# Reading side-chain swaps in a minibinder for a DUF3221 protein

The target, a DUF3221 domain-containing protein from Bacillales (possibly one domain of it): MSKEPIGTADAEGYIIDKTENSLTIVWYVQQKDVTTKTKKEILDIAKPNALTASYSETNNFEIGDSVLIWTTGKYDDSNPRQGAATKVTLVSKADES

The starting minibinder, 74 residues long: QPLSLEEIIAKYEPRVLAIDEDAFYELVRALNQYRERNRVSPEEERRIEREYPQLWRLMRRNDRLLRARRRAAQ

Predicted starting complex, target first:
Amino acid sequence: MSKEPIGTADAEGYIIDKTENSLTIVWYVQQKDVTTKTKKEILDIAKPNALTASYSETNNFEIGDSVLIWTTGKYDDSNPRQGAATKVTLVSKADES
Amino acid sequence: QPLSLEEIIAKYEPRVLAIDEDAFYELVRALNQYRERNRVSPEEERRIEREYPQLWRLMRRNDRLLRARRRAAQ
Repeated sequence: MSKEPIGTADAEGYIIDKTENSLTIVWYVQQKDVTTKTKKEILDIAKPNALTASYSETNNFEIGDSVLIWTTGKYDDSNPRQGAATKVTLVSKADES
Repeated sequence: QPLSLEEIIAKYEPRVLAIDEDAFYELVRALNQYRERNRVSPEEERRIEREYPQLWRLMRRNDRLLRARRRAAQ
């Protein structure tokens, strides 16, 4: 009767910052900007296409990685907007060849 | 001199359909400037997404393909 499907990710993009308990990603940006520009410069280019997501398992991710993020769907009005991640998966590592 | 949303879409859509990387990022920048000038709220953003669904699918497609192209070049 009821379904609880896991839908498509709520965000996909490059990690530009991380802490022990959060990841910041941007989308609709070039990878070269992520590797050559400061966080402030990248956020200026990407806004509003950015998200800071709280997440407990950030050690497996590095700046420059491309990830998929599922969130609770609740965000504040900050820039980048902030929310809570329920799932984060790696799409590609920054240095993979 | 500021373009309406329809004028922005019309300007860039043909080149973005061809996966023109420069046009894609020019479109992204133009849309961000439009949102800023018009103080587009979250509610208005959802309305725009409903009204122009082909545009947003195209932008996601370009973003994904350009990321994949970059990965292949590494």

The site spans loops, strands and short helical stretches. In the starting model, binder F24 and V28 in helix 2 join M59 and D63 in helix 4 around target Y28, a loop tyrosine. Helix 2 also reaches target V29, Q30, K47 and P48, while helix 4 meets target E12, Y14, Q31 and S92.

All structures and binding effects here come from computation, not measurement. Each round is compared with the current lead, initially the starting design.

## Round 1: What do E to R at position 36 and W to R at position 56 do?

Prediction: Binding is about unchanged, and neither swap is kept.

Position 36 in helix 2 makes no steady target contact either way. In helix 4, R56 gains what tryptophan lacked: a salt bridge to target E12 and a hydrogen bond to the target A9 backbone. However, the binder shifts and its D63 lets go of target Y28, so gains and losses may cancel.

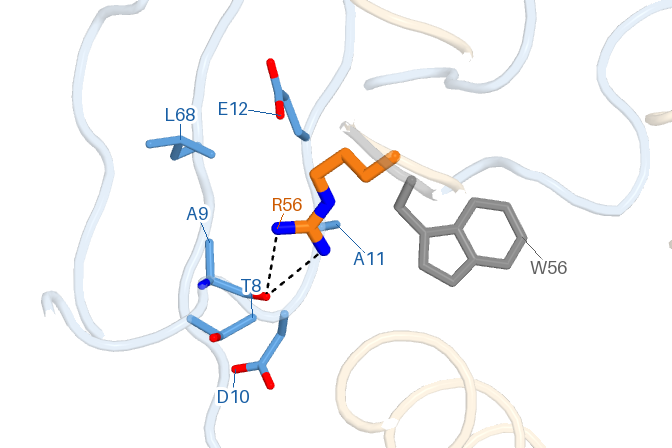
W to R at position 56 near target A9 and E12, with the old binder overlaid on the new pose (old side chain gray, new orange, target blue). Here and below, any dashes link polar atoms that lie close in one sampled model; the text counts only contacts that most of the models share.

## Round 2: What follows V to Y at position 28 and N to D at position 32?

Prediction: Affinity falls sharply, so the starting design stays.

In helix 2, V28 rests against target Y28, and N32 hydrogen-bonds to the target K47 backbone. The variant cannot be placed reliably. Tyrosine may crowd a space suited to valine, and aspartate lacks asparagine's hydrogen-bond donor, but either explanation is tentative.

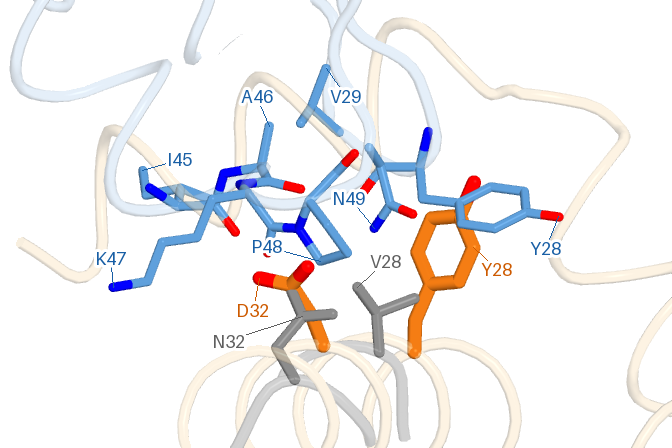
V to Y at position 28 and N to D at position 32, overlaid on the earlier pose near target Y28 and K47.

## Round 3: How do Q to A at position 33 and W to T at position 56 fare?

Prediction: Binding is greatly improved, and this variant becomes the current lead.

Neither old residue holds the target steadily, and of the new pair only T56 grazes it, at Y28. The new contacts appear in helix 3: binder E45 meets target P48, and R46 forms a salt bridge with target D77, although binder E43 also nears that acid. Helix-friendly alanine or the removal of bulky tryptophan may help the binder settle.

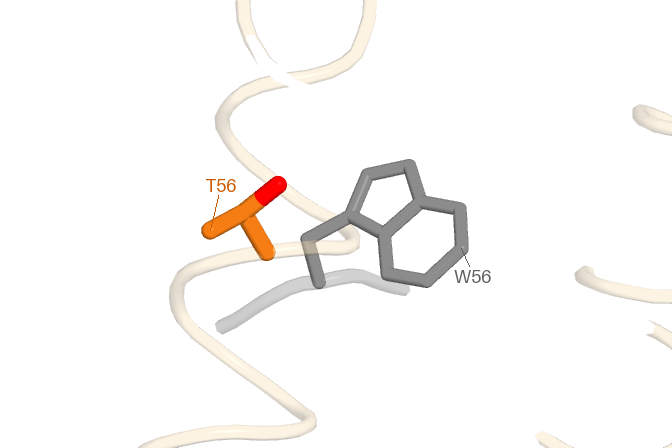
W to T at position 56, with no target residue close enough to draw.

## Round 4: What about P to D at position 42 and M to L at position 59?

Prediction: The pair is very damaging and is set aside.

In helix 3, position 42 trades packing against target D77 for a hydrogen bond to the target S78 backbone. Binder L59 still touches target Y28, as methionine does. An acid beside target D77 may be unfavorable, or branched leucine may fit the ring less well.

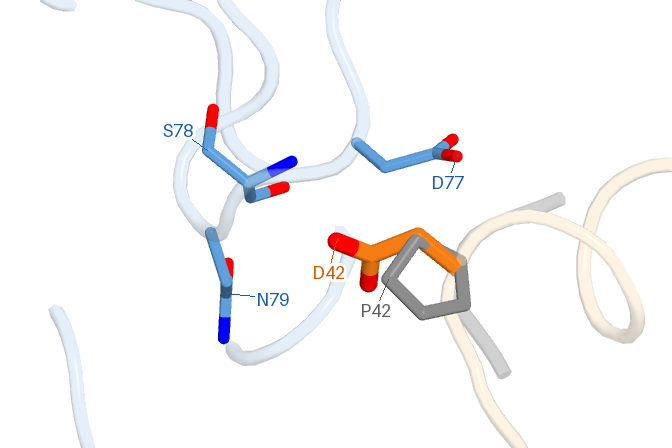
P to D at position 42 beside target D77, S78 and N79.

## Round 5: What comes of F to D at position 24 and R to H at position 70?

Prediction: Binding is strongly reduced, and the current lead stands.

Binder F24 lies against target Y28, while R70 touches and hydrogen-bonds to target Q31. No dependable pose emerges for the variant. Replacing an aromatic ring with a charge plausibly spoils the packing, and histidine may lack arginine's reach.

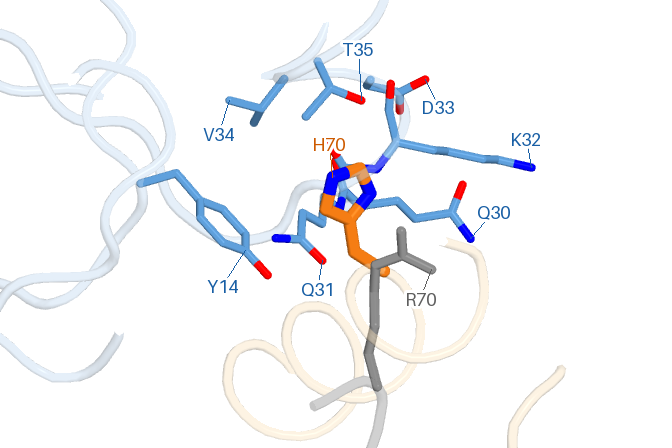
R to H at position 70, overlaid on the earlier pose near target Q31.

## Round 6: What do E to N at position 21 and R to S at position 70 do?

Prediction: Affinity falls, so both swaps are dropped.

Position 21 loses a faint contact with target Q30. Binder S70 still hydrogen-bonds to target Q31 but no longer packs against it, suggesting that arginine's length is useful. Elsewhere, binder Y25 loses its bond to the target V29 backbone, while N32 gains one to the target I45 backbone.

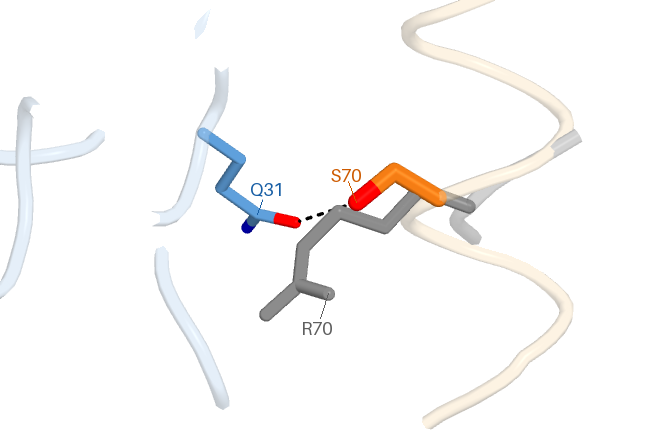
R to S at position 70 beside target Q31.

## Round 7: What follows E to S at position 43 and N to V at position 62?

Prediction: Affinity rises, and both swaps join the current lead.

Binder E43 holds a negative charge near target D77. Neutral S43 removes that repulsion and hydrogen-bonds to D77 through its backbone, though binder R46 loses its salt bridge there. Binder N32 also gains a bond to the target I45 backbone. Charge relief is a plausible cause, but V62, without steady target contact, could help indirectly.

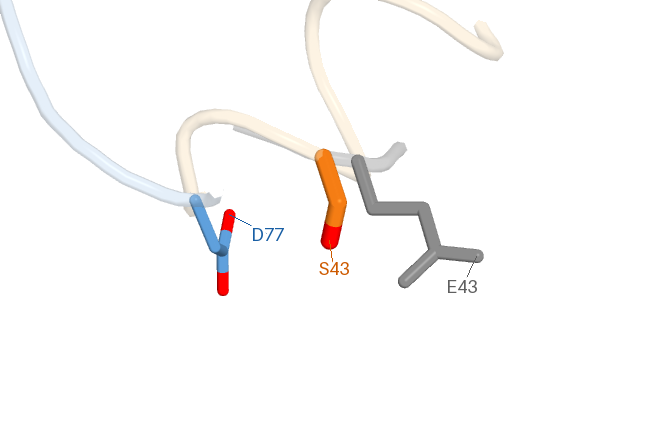
E to S at position 43 beside target D77.

## Round 8: How do P to E at position 42 and S to E at position 43 fare?

Prediction: Binding is reduced, and neither swap carries forward.

Binder E42 keeps proline's contact with target S78 but loses that with D77. E43 retains the backbone hydrogen bond while returning negative charge beside target D77, and binder R46 comes off target Y75. This acidic loop seems to disfavor acids at these positions.

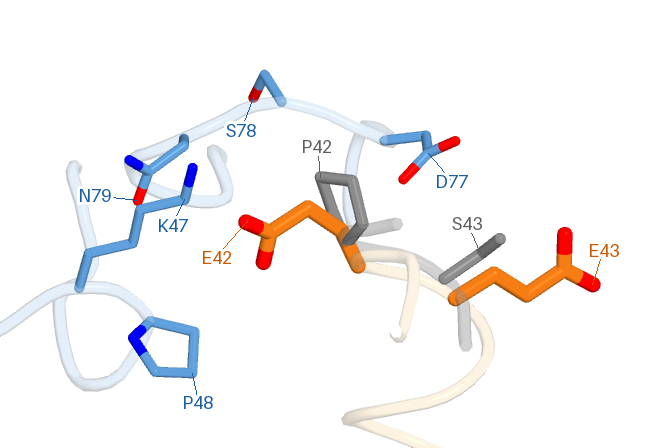
P to E at position 42 and S to E at position 43 near target D77 and S78.

## Round 9: What about E to A at position 45 and R to D at position 46?

Prediction: The pair is tolerated, with no clear gain, so the current lead stays.

Alanine gives up the contact with target P48. Binder R46 touches target Y75 and R81 and bonds to the D76 backbone, despite sharing R81's charge. D46 exchanges all this for a salt bridge to R81, while binder E49 loses its own. With binder N32 gaining target P48 and N49, the changes may balance.

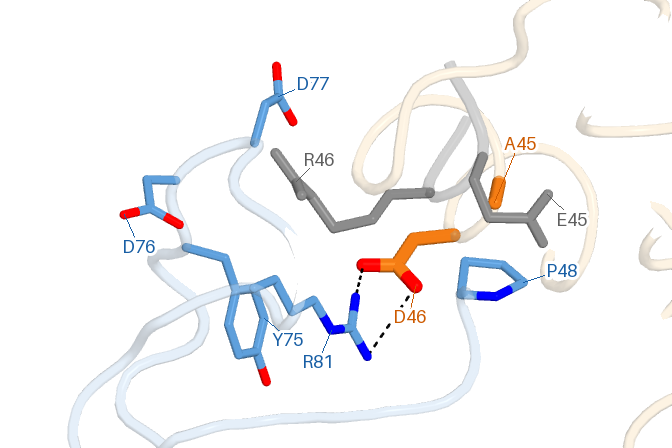
E to A at position 45 and R to D at position 46 near target P48 and R81.

## Round 10: What comes of P to D at position 42 and M to Y at position 59?

Prediction: Affinity falls steeply, and the pair is dropped.

The current lead sets P42 against target D77 and S78, and M59 against target Y28. The variant's placement is too uncertain to read contacts from. Aspartate at 42 again accompanies a large loss, though crowding by tyrosine at 59 could also contribute.

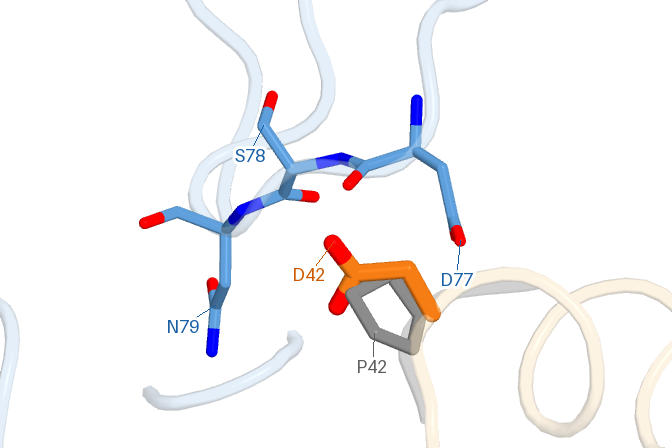
P to D at position 42, overlaid on the earlier pose near target D77, S78 and N79.

## Round 11: What do R to Y at position 35 and E to I at position 45 do?

Prediction: The pair is advantageous and enters the current lead.

Both positions touch target P48 before and after, from helices 2 and 3. An aromatic ring and a branched hydrocarbon probably suit proline's nonpolar ring better than charged side chains do, though their contributions cannot be separated. Binder N32 trades its bond to the target I45 backbone for packing on target P48 and a hydrogen bond to N49.

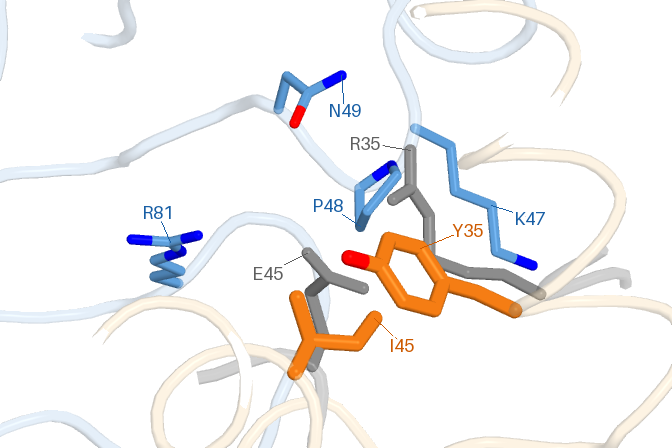
R to Y at position 35 and E to I at position 45 around target P48.

## Round 12: What follows Y to R at position 35 and L to D at position 58?

Prediction: Binding is greatly reduced, so Y35 and L58 stay.

Arginine still touches target P48, but binder N32 no longer does, and binder Q74 loses its bond to target Q31. Position 58 has no steady target contact either way. Aspartate there may destabilize helix 4 or its packing within the binder, which interface contacts would not reveal.

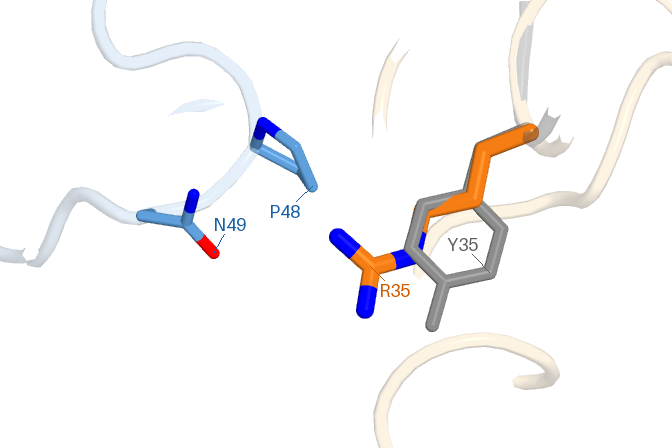
Y to R at position 35 beside target P48 and N49.

## Round 13: How do N to Y at position 32 and R to K at position 67 fare?

Prediction: Together they are highly damaging, and neither is kept.

Binder Y32 retains target P48 and N49 but loses the K47 backbone bond. Its bulk may explain why binder Y35 and P42 lose their packing. In helix 4, K67 keeps target Y14 but loses arginine's packing and salt bridge with E12, so matching the charge may not be enough.

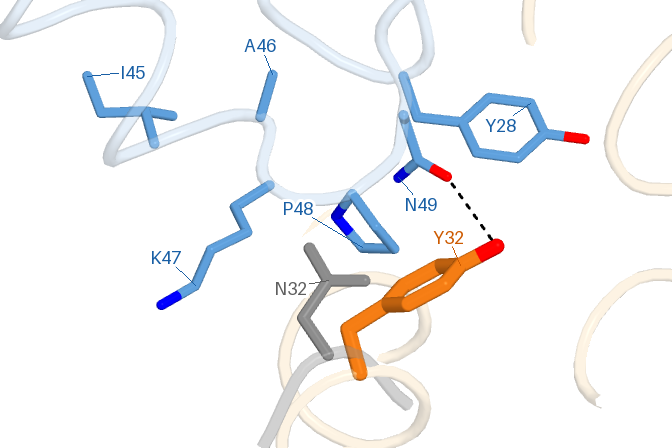
N to Y at position 32 near target K47, P48 and N49.

## Round 14: What about S to N at position 41 and I to V at position 45?

Prediction: Binding is essentially unchanged, and the current lead is retained.

Either residue at binder loop position 41 only brushes target D77. Valine preserves isoleucine's contact with target P48, suggesting that a smaller branched side chain suffices. Binder R46 loses its bond to the target D76 backbone at little apparent cost.

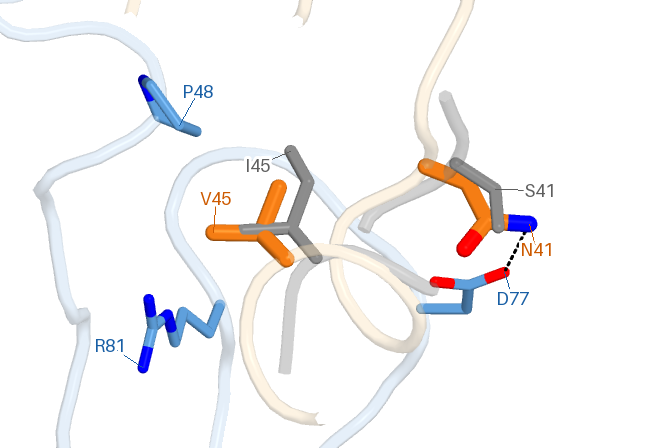
S to N at position 41 and I to V at position 45 near target D77 and P48.

## Round 15: What comes of F to Y at position 24 and R to E at position 64?

Prediction: Affinity falls a long way, and both swaps are discarded.

With an added hydroxyl, binder residue 24 only skims target Y28. In helix 4, E64 replaces a salt bridge to target E12 with two neighboring negative charges. Either change could hurt, and binder P42 and R46 shed contacts too.

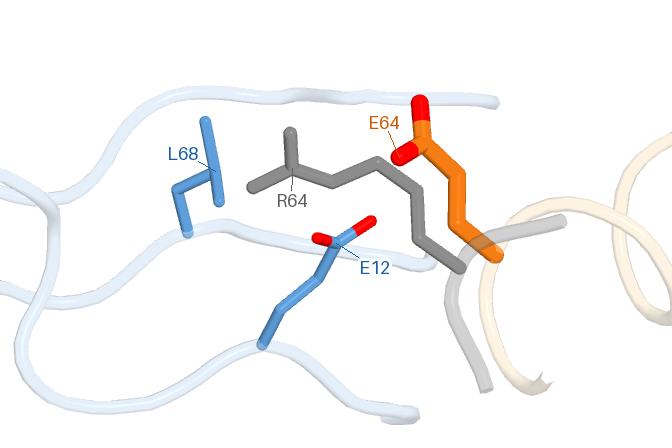
R to E at position 64 beside target E12 and L68.

## Round 16: What do Y to R at position 35 and P to R at position 42 do?

Prediction: Binding is sharply reduced, leaving the current lead in place.

Binder R42 adds hydrogen bonds to target N79 and the S78 backbone. However, R35 scarcely reaches target P48, binder N32 loses target P48 and N49, and binder S43 loses target D77. The new bonds apparently cannot make up for the disrupted arrangement.

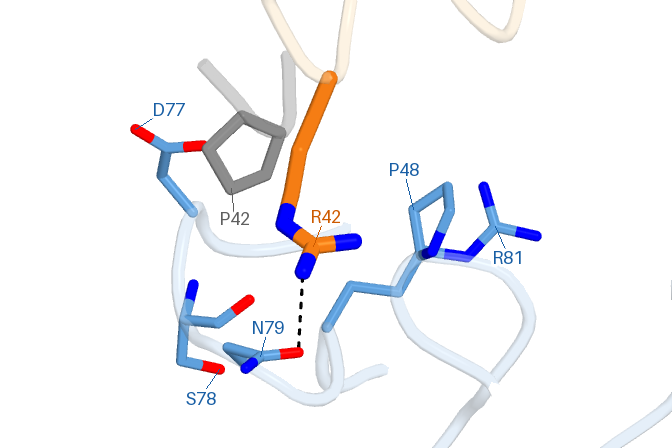
P to R at position 42 near target D77, S78 and N79.

## Round 17: What follows P to A at position 42 and I to M at position 45?

Prediction: Affinity falls, and the pair is not adopted.

Binder A42 keeps target D77 but loses S78, while M45 still meets target P48. Binder R46 loses target D76 and R81, and E49 loses its salt bridge to R81. Rigid proline and branched isoleucine may position helix 3 better.

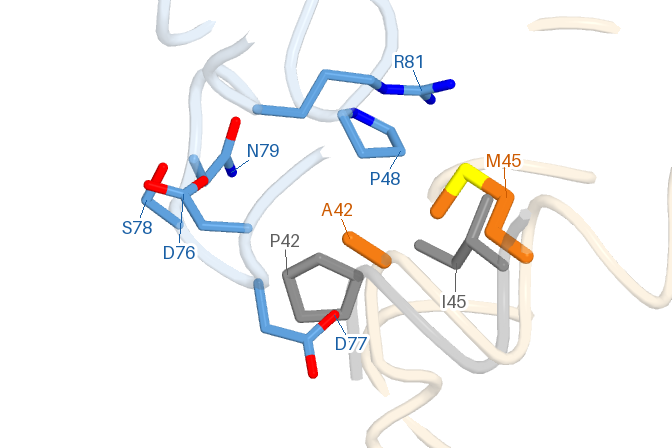
P to A at position 42 and I to M at position 45 near target D77, S78 and P48.

## The resulting design

The best design comes from round 11 and is predicted to bind far better than the start. It carries Q to A at position 33, R to Y at 35, E to S at 43, E to I at 45, W to T at 56 and N to V at 62.

Its sequence: QPLSLEEIIAKYEPRVLAIDEDAFYELVRALNAYYERNRVSPSEIRRIEREYPQLTRLMRRVDRLLRARRRAAQ

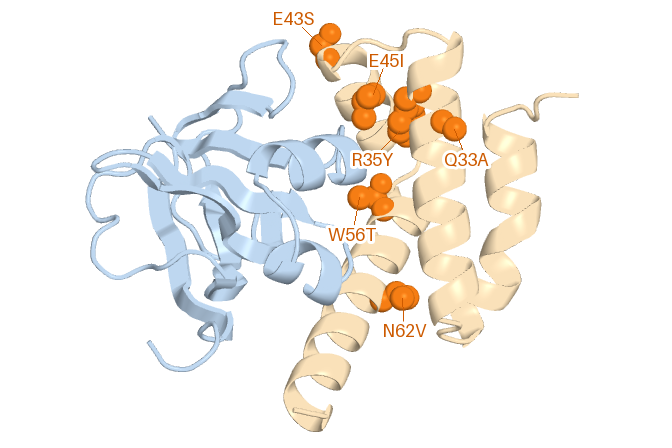
The final complex, with the target pale blue, the binder pale orange and side chains that differ from the start as orange spheres.

## What this target wants from a binder

Because swaps come in pairs, preferences at single positions are inferences. Around target Y28, the predictions favor nonpolar packing from binder F24, V28 and M59, with D63 bonding to the target backbone. Around target P48, they favor aromatic Y35, branched isoleucine or valine at binder position 45, and compact N32 for hydrogen bonds. Beside target D77, they favor binder P42 and a small, neutral residue at 43. Arginines are preferred at binder positions 64 and 67, facing target E12, and at 70, facing target Q31. Binder positions 41 and 46 appear more forgiving.

The predictions argue against acids at binder positions 24, 32, 42, 43, 58 and 64, and against tyrosine at 24, 28, 32 and 59. They favor preserving the packing around target Y28 and P48 over adding hydrogen bonds at its expense.